An arginine stands out at this site, a positive charge beside a patch of alanine and isoleucine on a surface rich in glutamate. It belongs to our target, a zinc finger DksA/TraR C4-type domain-containing protein, against which we rank variants of a helical, 92-residue minibinder. Every structure here comes from a model, and every effect on binding is predicted by scoring that structure, not measured.

The target: MPLSKERLDNFKNKLEKEKASLEAELKELNPDKLPDFGSDVDHFDEEADEAEELTTNVSIANAIKERLGDIDSSLRKIGLGTYGNCEECGKEIDMDVLEASPESRLCKNCKHGQKSI

The starting binder: SHEFRRQRAQLEALAAFFERVNRRYPELFDSPDYRLYYRPAEKMFRRHLAAAGDPAYMNRNHRLAMDSYRAAAFVAEKYITPEEKLEYNRLQ

Predicted complex (target, then binder):
Amino acid sequence: MPLSKERLDNFKNKLEKEKASLEAELKELNPDKLPDFGSDVDHFDEEADEAEELTTNVSIANAIKERLGDIDSSLRKIGLGTYGNCEECGKEIDMDVLEASPESRLCKNCKHGQKSI
Amino acid sequence: SHEFRRQRAQLEALAAFFERVNRRYPELFDSPDYRLYYRPAEKMFRRHLAAAGDPAYMNRNHRLAMDSYRAAAFVAEKYITPEEKLEYNRLQ
Repeated sequence: MPLSKERLDNFKNKLEKEKASLEAELKELNPDKLPDFGSDVDHFDEEADEAEELTTNVSIANAIKERLGDIDSSLRKIGLGTYGNCEECGKEIDMDVLEASPESRLCKNCKHGQKSI
Repeated sequence: SHEFRRQRAQLEALAAFFERVNRRYPELFDSPDYRLYYRPAEKMFRRHLAAAGDPAYMNRNHRLAMDSYRAAAFVAEKYITPEEKLEYNRLQ
């Protein structure tokens, strides 16, 4: 069933809000900086290793960048009129999936059908 | 303070959410990315609890825990139901 203009506008607004939030968090993560944790934890090996924390922050920033890519792709599809179709099988993505994750590129079956049982 | 208690409650709810998700979807730990994102969140939450009286340290650990949980959630989205995703969304 084709998405109404009202639903498309709603999903567009959700995607734009999430994009703004993730862009703000990406700026705060600064992968070139090592966070200062202070001294009030297990000062020993449980305090974040500076190198381990930098690696974690870079990895988290990369995960955020990947999600931003999915959001931008979805916004582009809304503009082209192709939003809501699974990139693998071409079928419509279920509404409950889009309501929970408007940046979804795959339907429920394609997302789960490639997993080992 | 009010901000500390609010942040703590949010992190407690996220920890409980991920404990349930981890039990239901143990294959998440087959993903190196999931392990990388999930495990630091618990460490940062512990540090947040220890940060009472130091607002800058408190806020930094809260933000890092939230970012780590968010990255873990990106991986978990491939497995969890839309209902579980909506539950996660409400914890943001």

Each variant makes one substitution in the incumbent, the best design so far, and is compared with it.

What happens if we change methionine 44 to arginine, at a position in the binder's third helix with no consistent target contact? The variant scores far below the starting design, which remains the incumbent. The model cannot place it reliably on the target, so there are no new contacts to explain why arginine fares badly in this background.

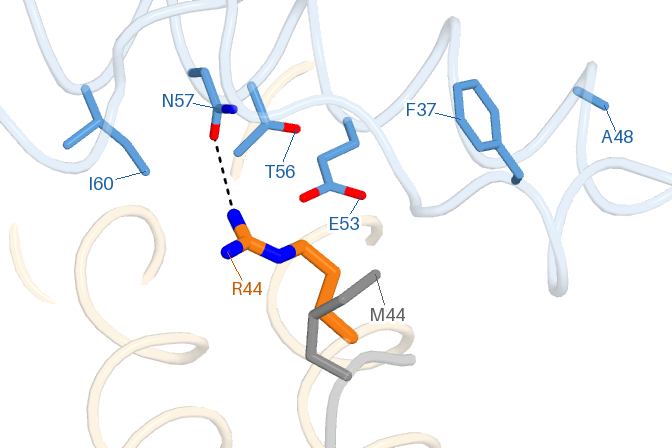
Binder methionine 44 (gray) to arginine (orange), with target residues in blue, including Glu53, Thr56 and Asn57. These views use one predicted model apiece and draw its polar contacts as dashes; a bond that most other predictions lack is treated as absent in the text.

Phe74, in the binder's fourth helix, lies against the target's Ala63, Ile64 and Arg67, so what should we expect from phenylalanine 74 to aspartate? The substitution is computed to be unfavorable, and no dependable binding arrangement emerges. Aspartate could in principle pair with an arginine, but it probably cannot replace a broad ring against the nonpolar parts of this patch.

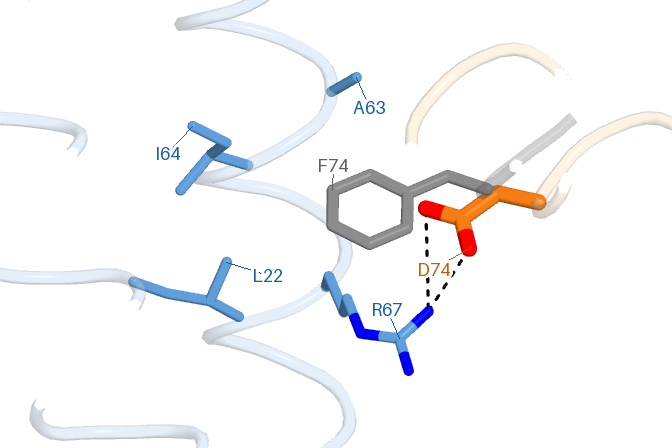
Binder phenylalanine 74 to aspartate, with target Leu22, Ala63, Ile64 and Arg67.

How about leucine 36 to phenylalanine, where the binder's third helix rests on target Ser59? This is predicted to be very damaging, and the binder's position becomes uncertain. Both side chains are hydrophobic, so the difficulty may be shape: a rigid ring need not fit where a branched leucine does.

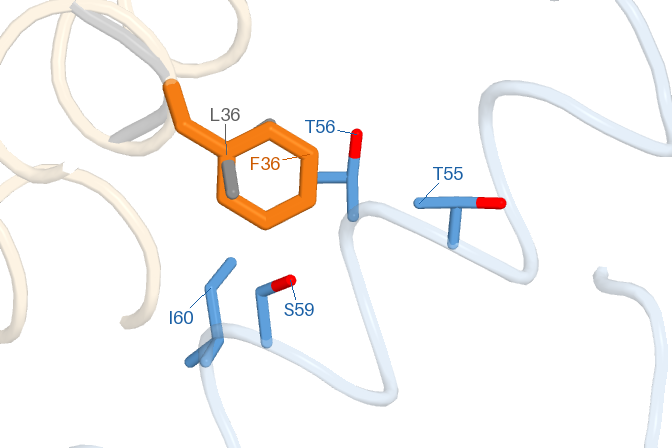
Binder leucine 36 to phenylalanine, the variant overlaid on the earlier design's pose, with target Thr55, Thr56, Ser59 and Ile60.

In the binder's fifth helix, Pro82 sits against target Asp96 and Val97. What does proline 82 to arginine do? It is strongly disfavored by the calculation, which yields no trustworthy complex. Despite the nearby acid, a long, flexible cation may be a poor replacement for a compact ring that also restrains the backbone.

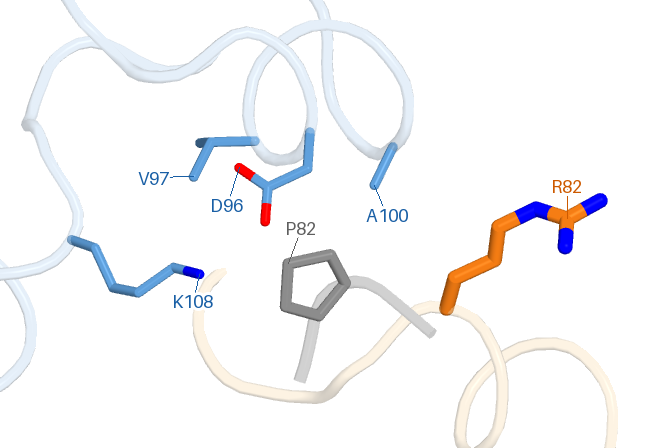
Binder proline 82 to arginine, with target Asp96, Val97, Ala100 and Lys108.

Arg47, in the binder's third helix, only grazes target Glu53. How does arginine 47 to asparagine compare? It scores far below the incumbent and cannot be placed with confidence. So faint a contact hardly explains the size of the loss, though a positive charge may help at a distance near this acidic stretch.

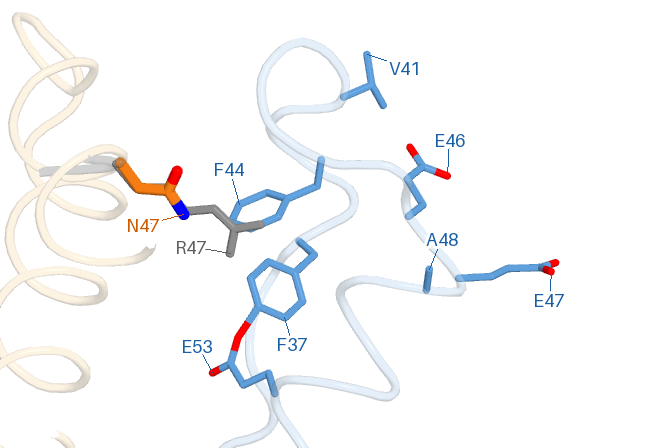
Binder arginine 47 to asparagine, with target residues including Glu46, Glu47 and Glu53.

Glu77, in the binder's fourth helix, forms a salt bridge with target Arg67 and a backbone hydrogen bond to Lys111, but also lies near the target's negative Glu103. Where does glutamate 77 to histidine leave that balance? The result is computed to be highly unfavorable, with no clear binding geometry. Loss of the salt bridge or an awkward fit of the ring could be responsible, and this variant cannot separate them.

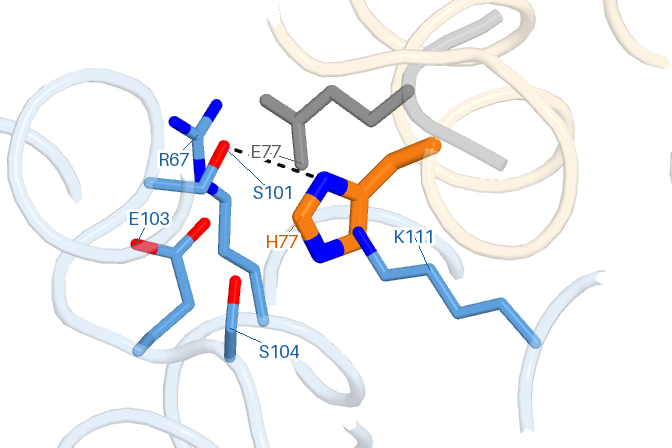
Binder glutamate 77 to histidine, with target residues including Arg67, Glu103 and Lys111.

What of leucine 86 to lysine, where the binder's fifth helix covers target Ala100? The calculation disfavors it heavily and leaves the docking unresolved. An alanine methyl group offers nothing to a charge, so leucine is plausibly the more suitable neighbor.

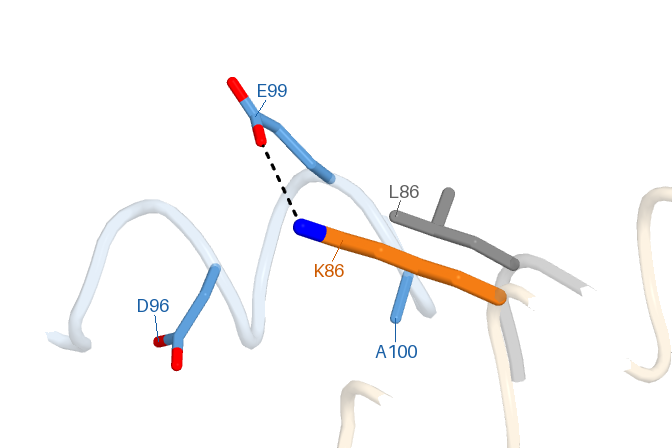
Binder leucine 86 to lysine, with target Asp96, Glu99 and Ala100.

Return to the binder's Pro82 and its contact with target Asp96 and Val97. How does proline 82 to phenylalanine fare? It is predicted to be severely damaging, and the model settles on no convincing placement. With both a charged and an aromatic replacement disfavored, proline's small size or backbone geometry seems to be what matters.

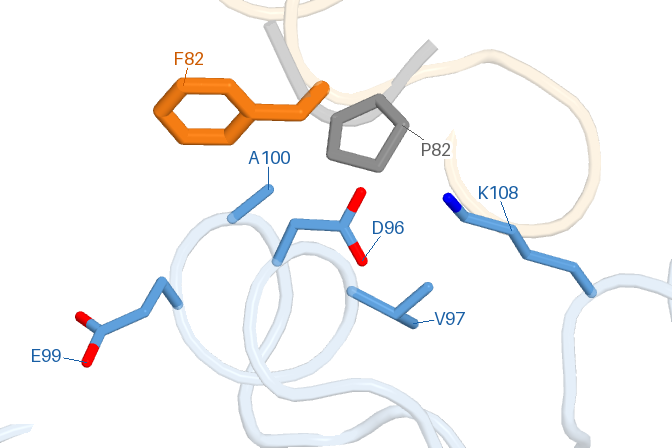
Binder proline 82 to phenylalanine, with target residues including Asp96, Val97 and Lys108.

And leucine 86 to glycine, at the binder position facing target Ala100? This variant scores far below the starting design, still our incumbent, and its complex is uncertain. Glycine offers no side chain for packing and tends to loosen helices. Taken with lysine, it suggests that this position needs nonpolar bulk.

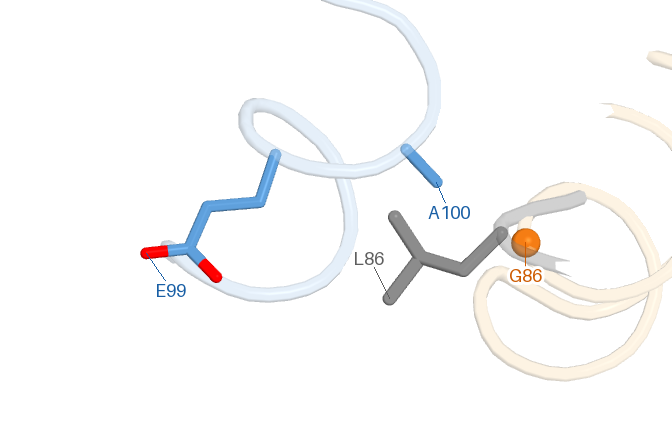
Binder leucine 86 to glycine, with target Glu99 and Ala100.

Tyr57, in the binder's fourth helix, leans on target Phe37. What follows from tyrosine 57 to arginine? The substitution is computed to be favorable, and the variant becomes the incumbent. Arg57 makes no persistent contact with the target, so the contacts do not explain the gain. Longer-range attraction to the acidic residues around target Phe37 is one possibility.

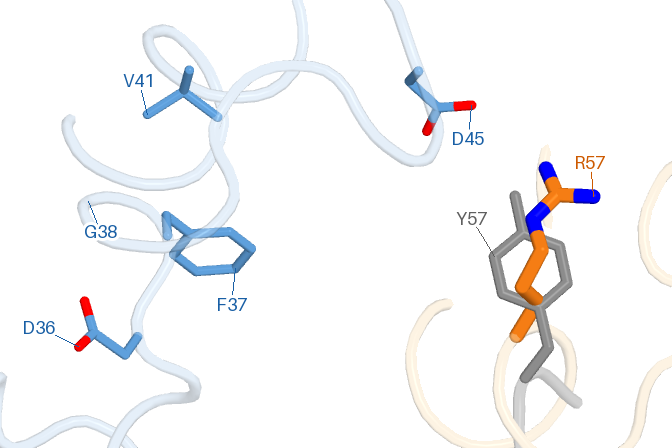
Binder tyrosine 57 to arginine, with target residues including Asp36, Phe37 and Asp45.

Further along that helix, binder Asp67 touches target Ile60 and lies close to target Glu25. What would you predict for aspartate 67 to isoleucine? It is strongly favored by the calculation, and Ile67 joins Arg57 in the incumbent. The binder shifts, and the isoleucine nestles against target Glu25, Glu28 and Leu29. The likely benefit is relief of charge repulsion, together with nonpolar packing against the leucine and the carbon stems of the glutamates.

The shift may contribute as well. Binder Arg63 gains a salt bridge to target Glu28, and binder Arg60 and Leu64 reach target Phe37. In exchange, Arg60 gives up a salt bridge to target Glu53, and binder Lys78 leaves target Lys111.

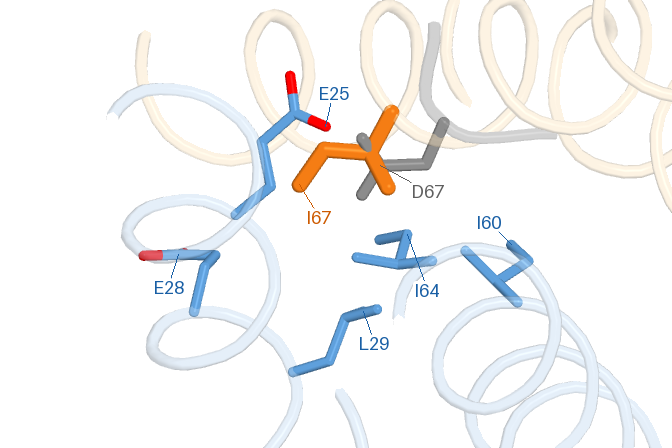
Binder aspartate 67 to isoleucine, with target Glu25, Glu28, Leu29, Ile60 and Ile64.

Lys85, in the binder's fifth helix, rests on target Ala100 and hydrogen bonds to its backbone and to target Ser101, close to the positive charge of target Arg67. How is lysine 85 to arginine received? It scores below the incumbent, so lysine stays. The arginine adds a salt bridge to target Glu103, lies against Ala100 and Ser101 and keeps the Ser101 hydrogen bond, but it loses the backbone bond and remains near Arg67. Elsewhere, binder Leu64 and Ile67 part from target Phe37 and Glu28, respectively. The new salt bridge apparently does not repay these losses.

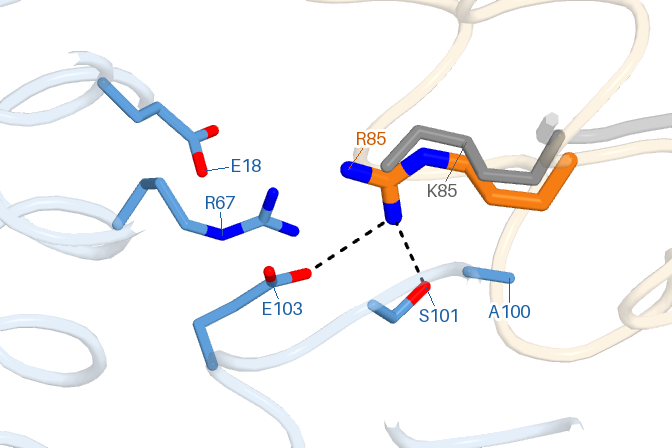
Binder lysine 85 to arginine, with target residues including Arg67, Ala100, Ser101 and Glu103.

Tyr37, in the binder's third helix, lies across target Ser59 and Ile60 and hydrogen bonds to the serine's backbone. What comes of tyrosine 37 to aspartate? It is predicted to be very damaging. The aspartate hydrogen bonds to Ser59, but the ring's packing is gone and the binder moves. Binder Lys43 now meets target Glu52, and binder Arg60 and Leu64 meet target Glu53, while binder Arg47 loses its salt bridge to Glu53 and some packing on target Phe37 and Glu28 disappears. The ring probably helps seat the helix in a way that a hydrogen bond alone cannot.

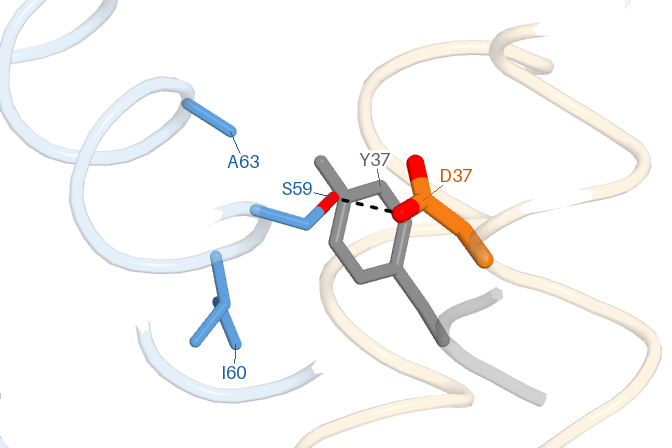
Binder tyrosine 37 to aspartate, with target Ser59, Ile60 and Ala63.

Binder Phe74 still covers target Ala63, Ile64 and Arg67. What about a neutral, polar substitution, phenylalanine 74 to glutamine? The variant scores far below the incumbent. In a shifted complex, the glutamine merely brushes target Glu66 and Asp70. Binder Tyr37 picks up target Ala63, but packing is lost at target Glu28 and Phe37. Both polar replacements are thus disfavored, which points to a need for a large hydrophobic side chain here.

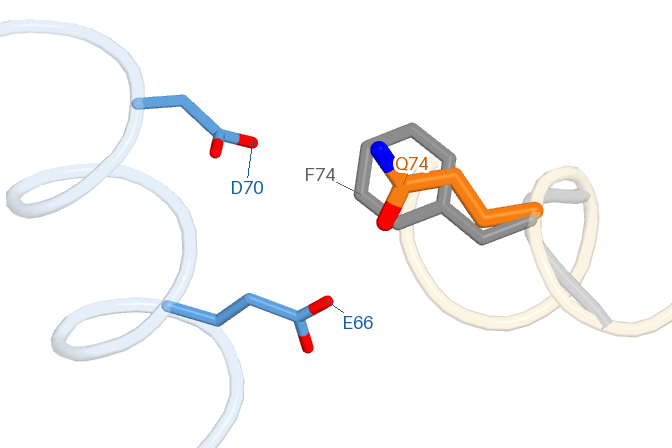
Binder phenylalanine 74 to glutamine, the old binder overlaid on the new pose, with target Glu66 and Asp70.

In the incumbent, Met44 of the third helix makes only glancing contact with target Glu53. How does methionine 44 to arginine rank here? It is predicted to be advantageous and is carried forward. Arg44 forms a salt bridge with Glu53 and a hydrogen bond to target Asn57, although binder Arg60 and Leu64 let go of target Phe37. The same substitution is strongly disfavored in the starting design. Perhaps Arg57 and Ile67 together give an arrangement in which the arginine can reach its partners, but neither is tested alone with it.

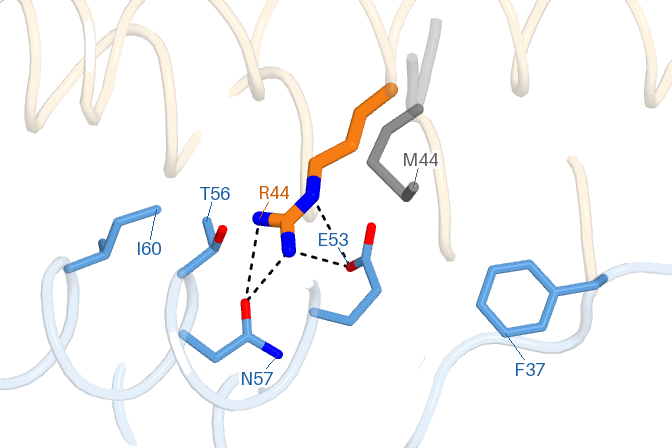
Binder methionine 44 to arginine, with target residues including Phe37, Glu53 and Asn57.

Binder Glu77 continues to pair with target Arg67 while sitting near target Glu103. What is the effect of glutamate 77 to alanine? It is predicted to be tolerated, ranking about level with the incumbent, which keeps its glutamate. The alanine only skims target Lys111, and binder Lys85 loses its hydrogen bond to target Ser101. Removing an attraction and a repulsion together may roughly cancel. That casts doubt on the lost salt bridge as the sole cause of the histidine result, though the backgrounds differ.

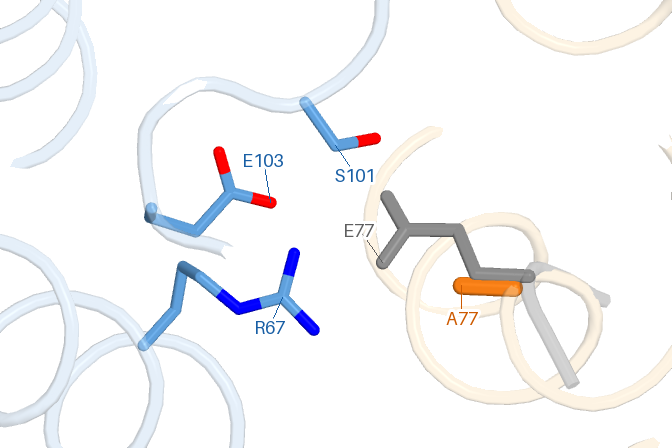
Binder glutamate 77 to alanine, with target Arg67, Ser101 and Glu103.

The best design of the series therefore combines tyrosine 57 to arginine, aspartate 67 to isoleucine and methionine 44 to arginine. It scores far above the start, and its interface is modelled with confidence.

Its sequence: SHEFRRQRAQLEALAAFFERVNRRYPELFDSPDYRLYYRPAEKRFRRHLAAAGDPARMNRNHRLAMISYRAAAFVAEKYITPEEKLEYNRLQ

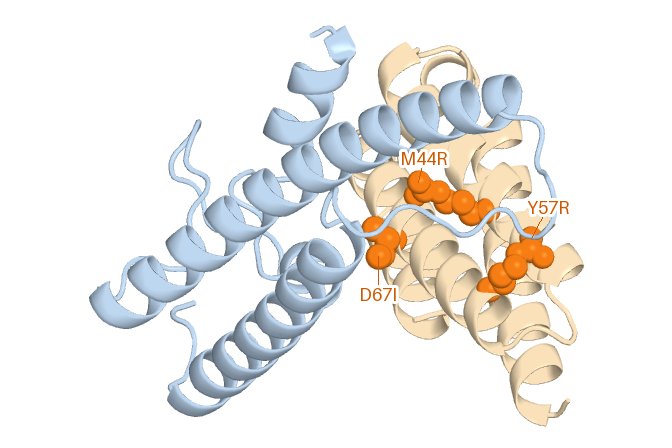
The whole final complex, with the target pale blue, the binder pale orange and the side chains that differ from the start as orange spheres.

What, then, does this target want from a binder? The predictions favor a hydrophobic center: Leu36 and Tyr37 over the target's Ser59 and Ile60 region, Phe74 on target Ala63, Ile64 and Arg67, and a nonpolar residue such as Ile67 beside target Glu25, Glu28 and Leu29. Around it they favor positive side chains, with binder Lys43 paired to target Glu52, Arg44 and Arg47 to target Glu53, Arg63 to target Glu28 and Arg70 to target Glu25. Arginine at binder position 44 is favored only with the other two substitutions present, and at 57 it is preferred without any fixed partner. In the fifth helix, they favor compact Pro82 against target Asp96 and Val97, nonpolar Leu86 on target Ala100, and Lys85 bonded to that alanine's backbone.

The predictions argue against an acid at binder position 67, polar replacements for the rings at 37 and 74, bulkier residues at 36, 82 and 85, asparagine at 47, and lysine or glycine at 86. Position 77 accepts alanine in the final background but not histidine in the starting one. An added salt bridge is no guarantee of better predicted binding, and its value appears to depend on what happens to the packing around it.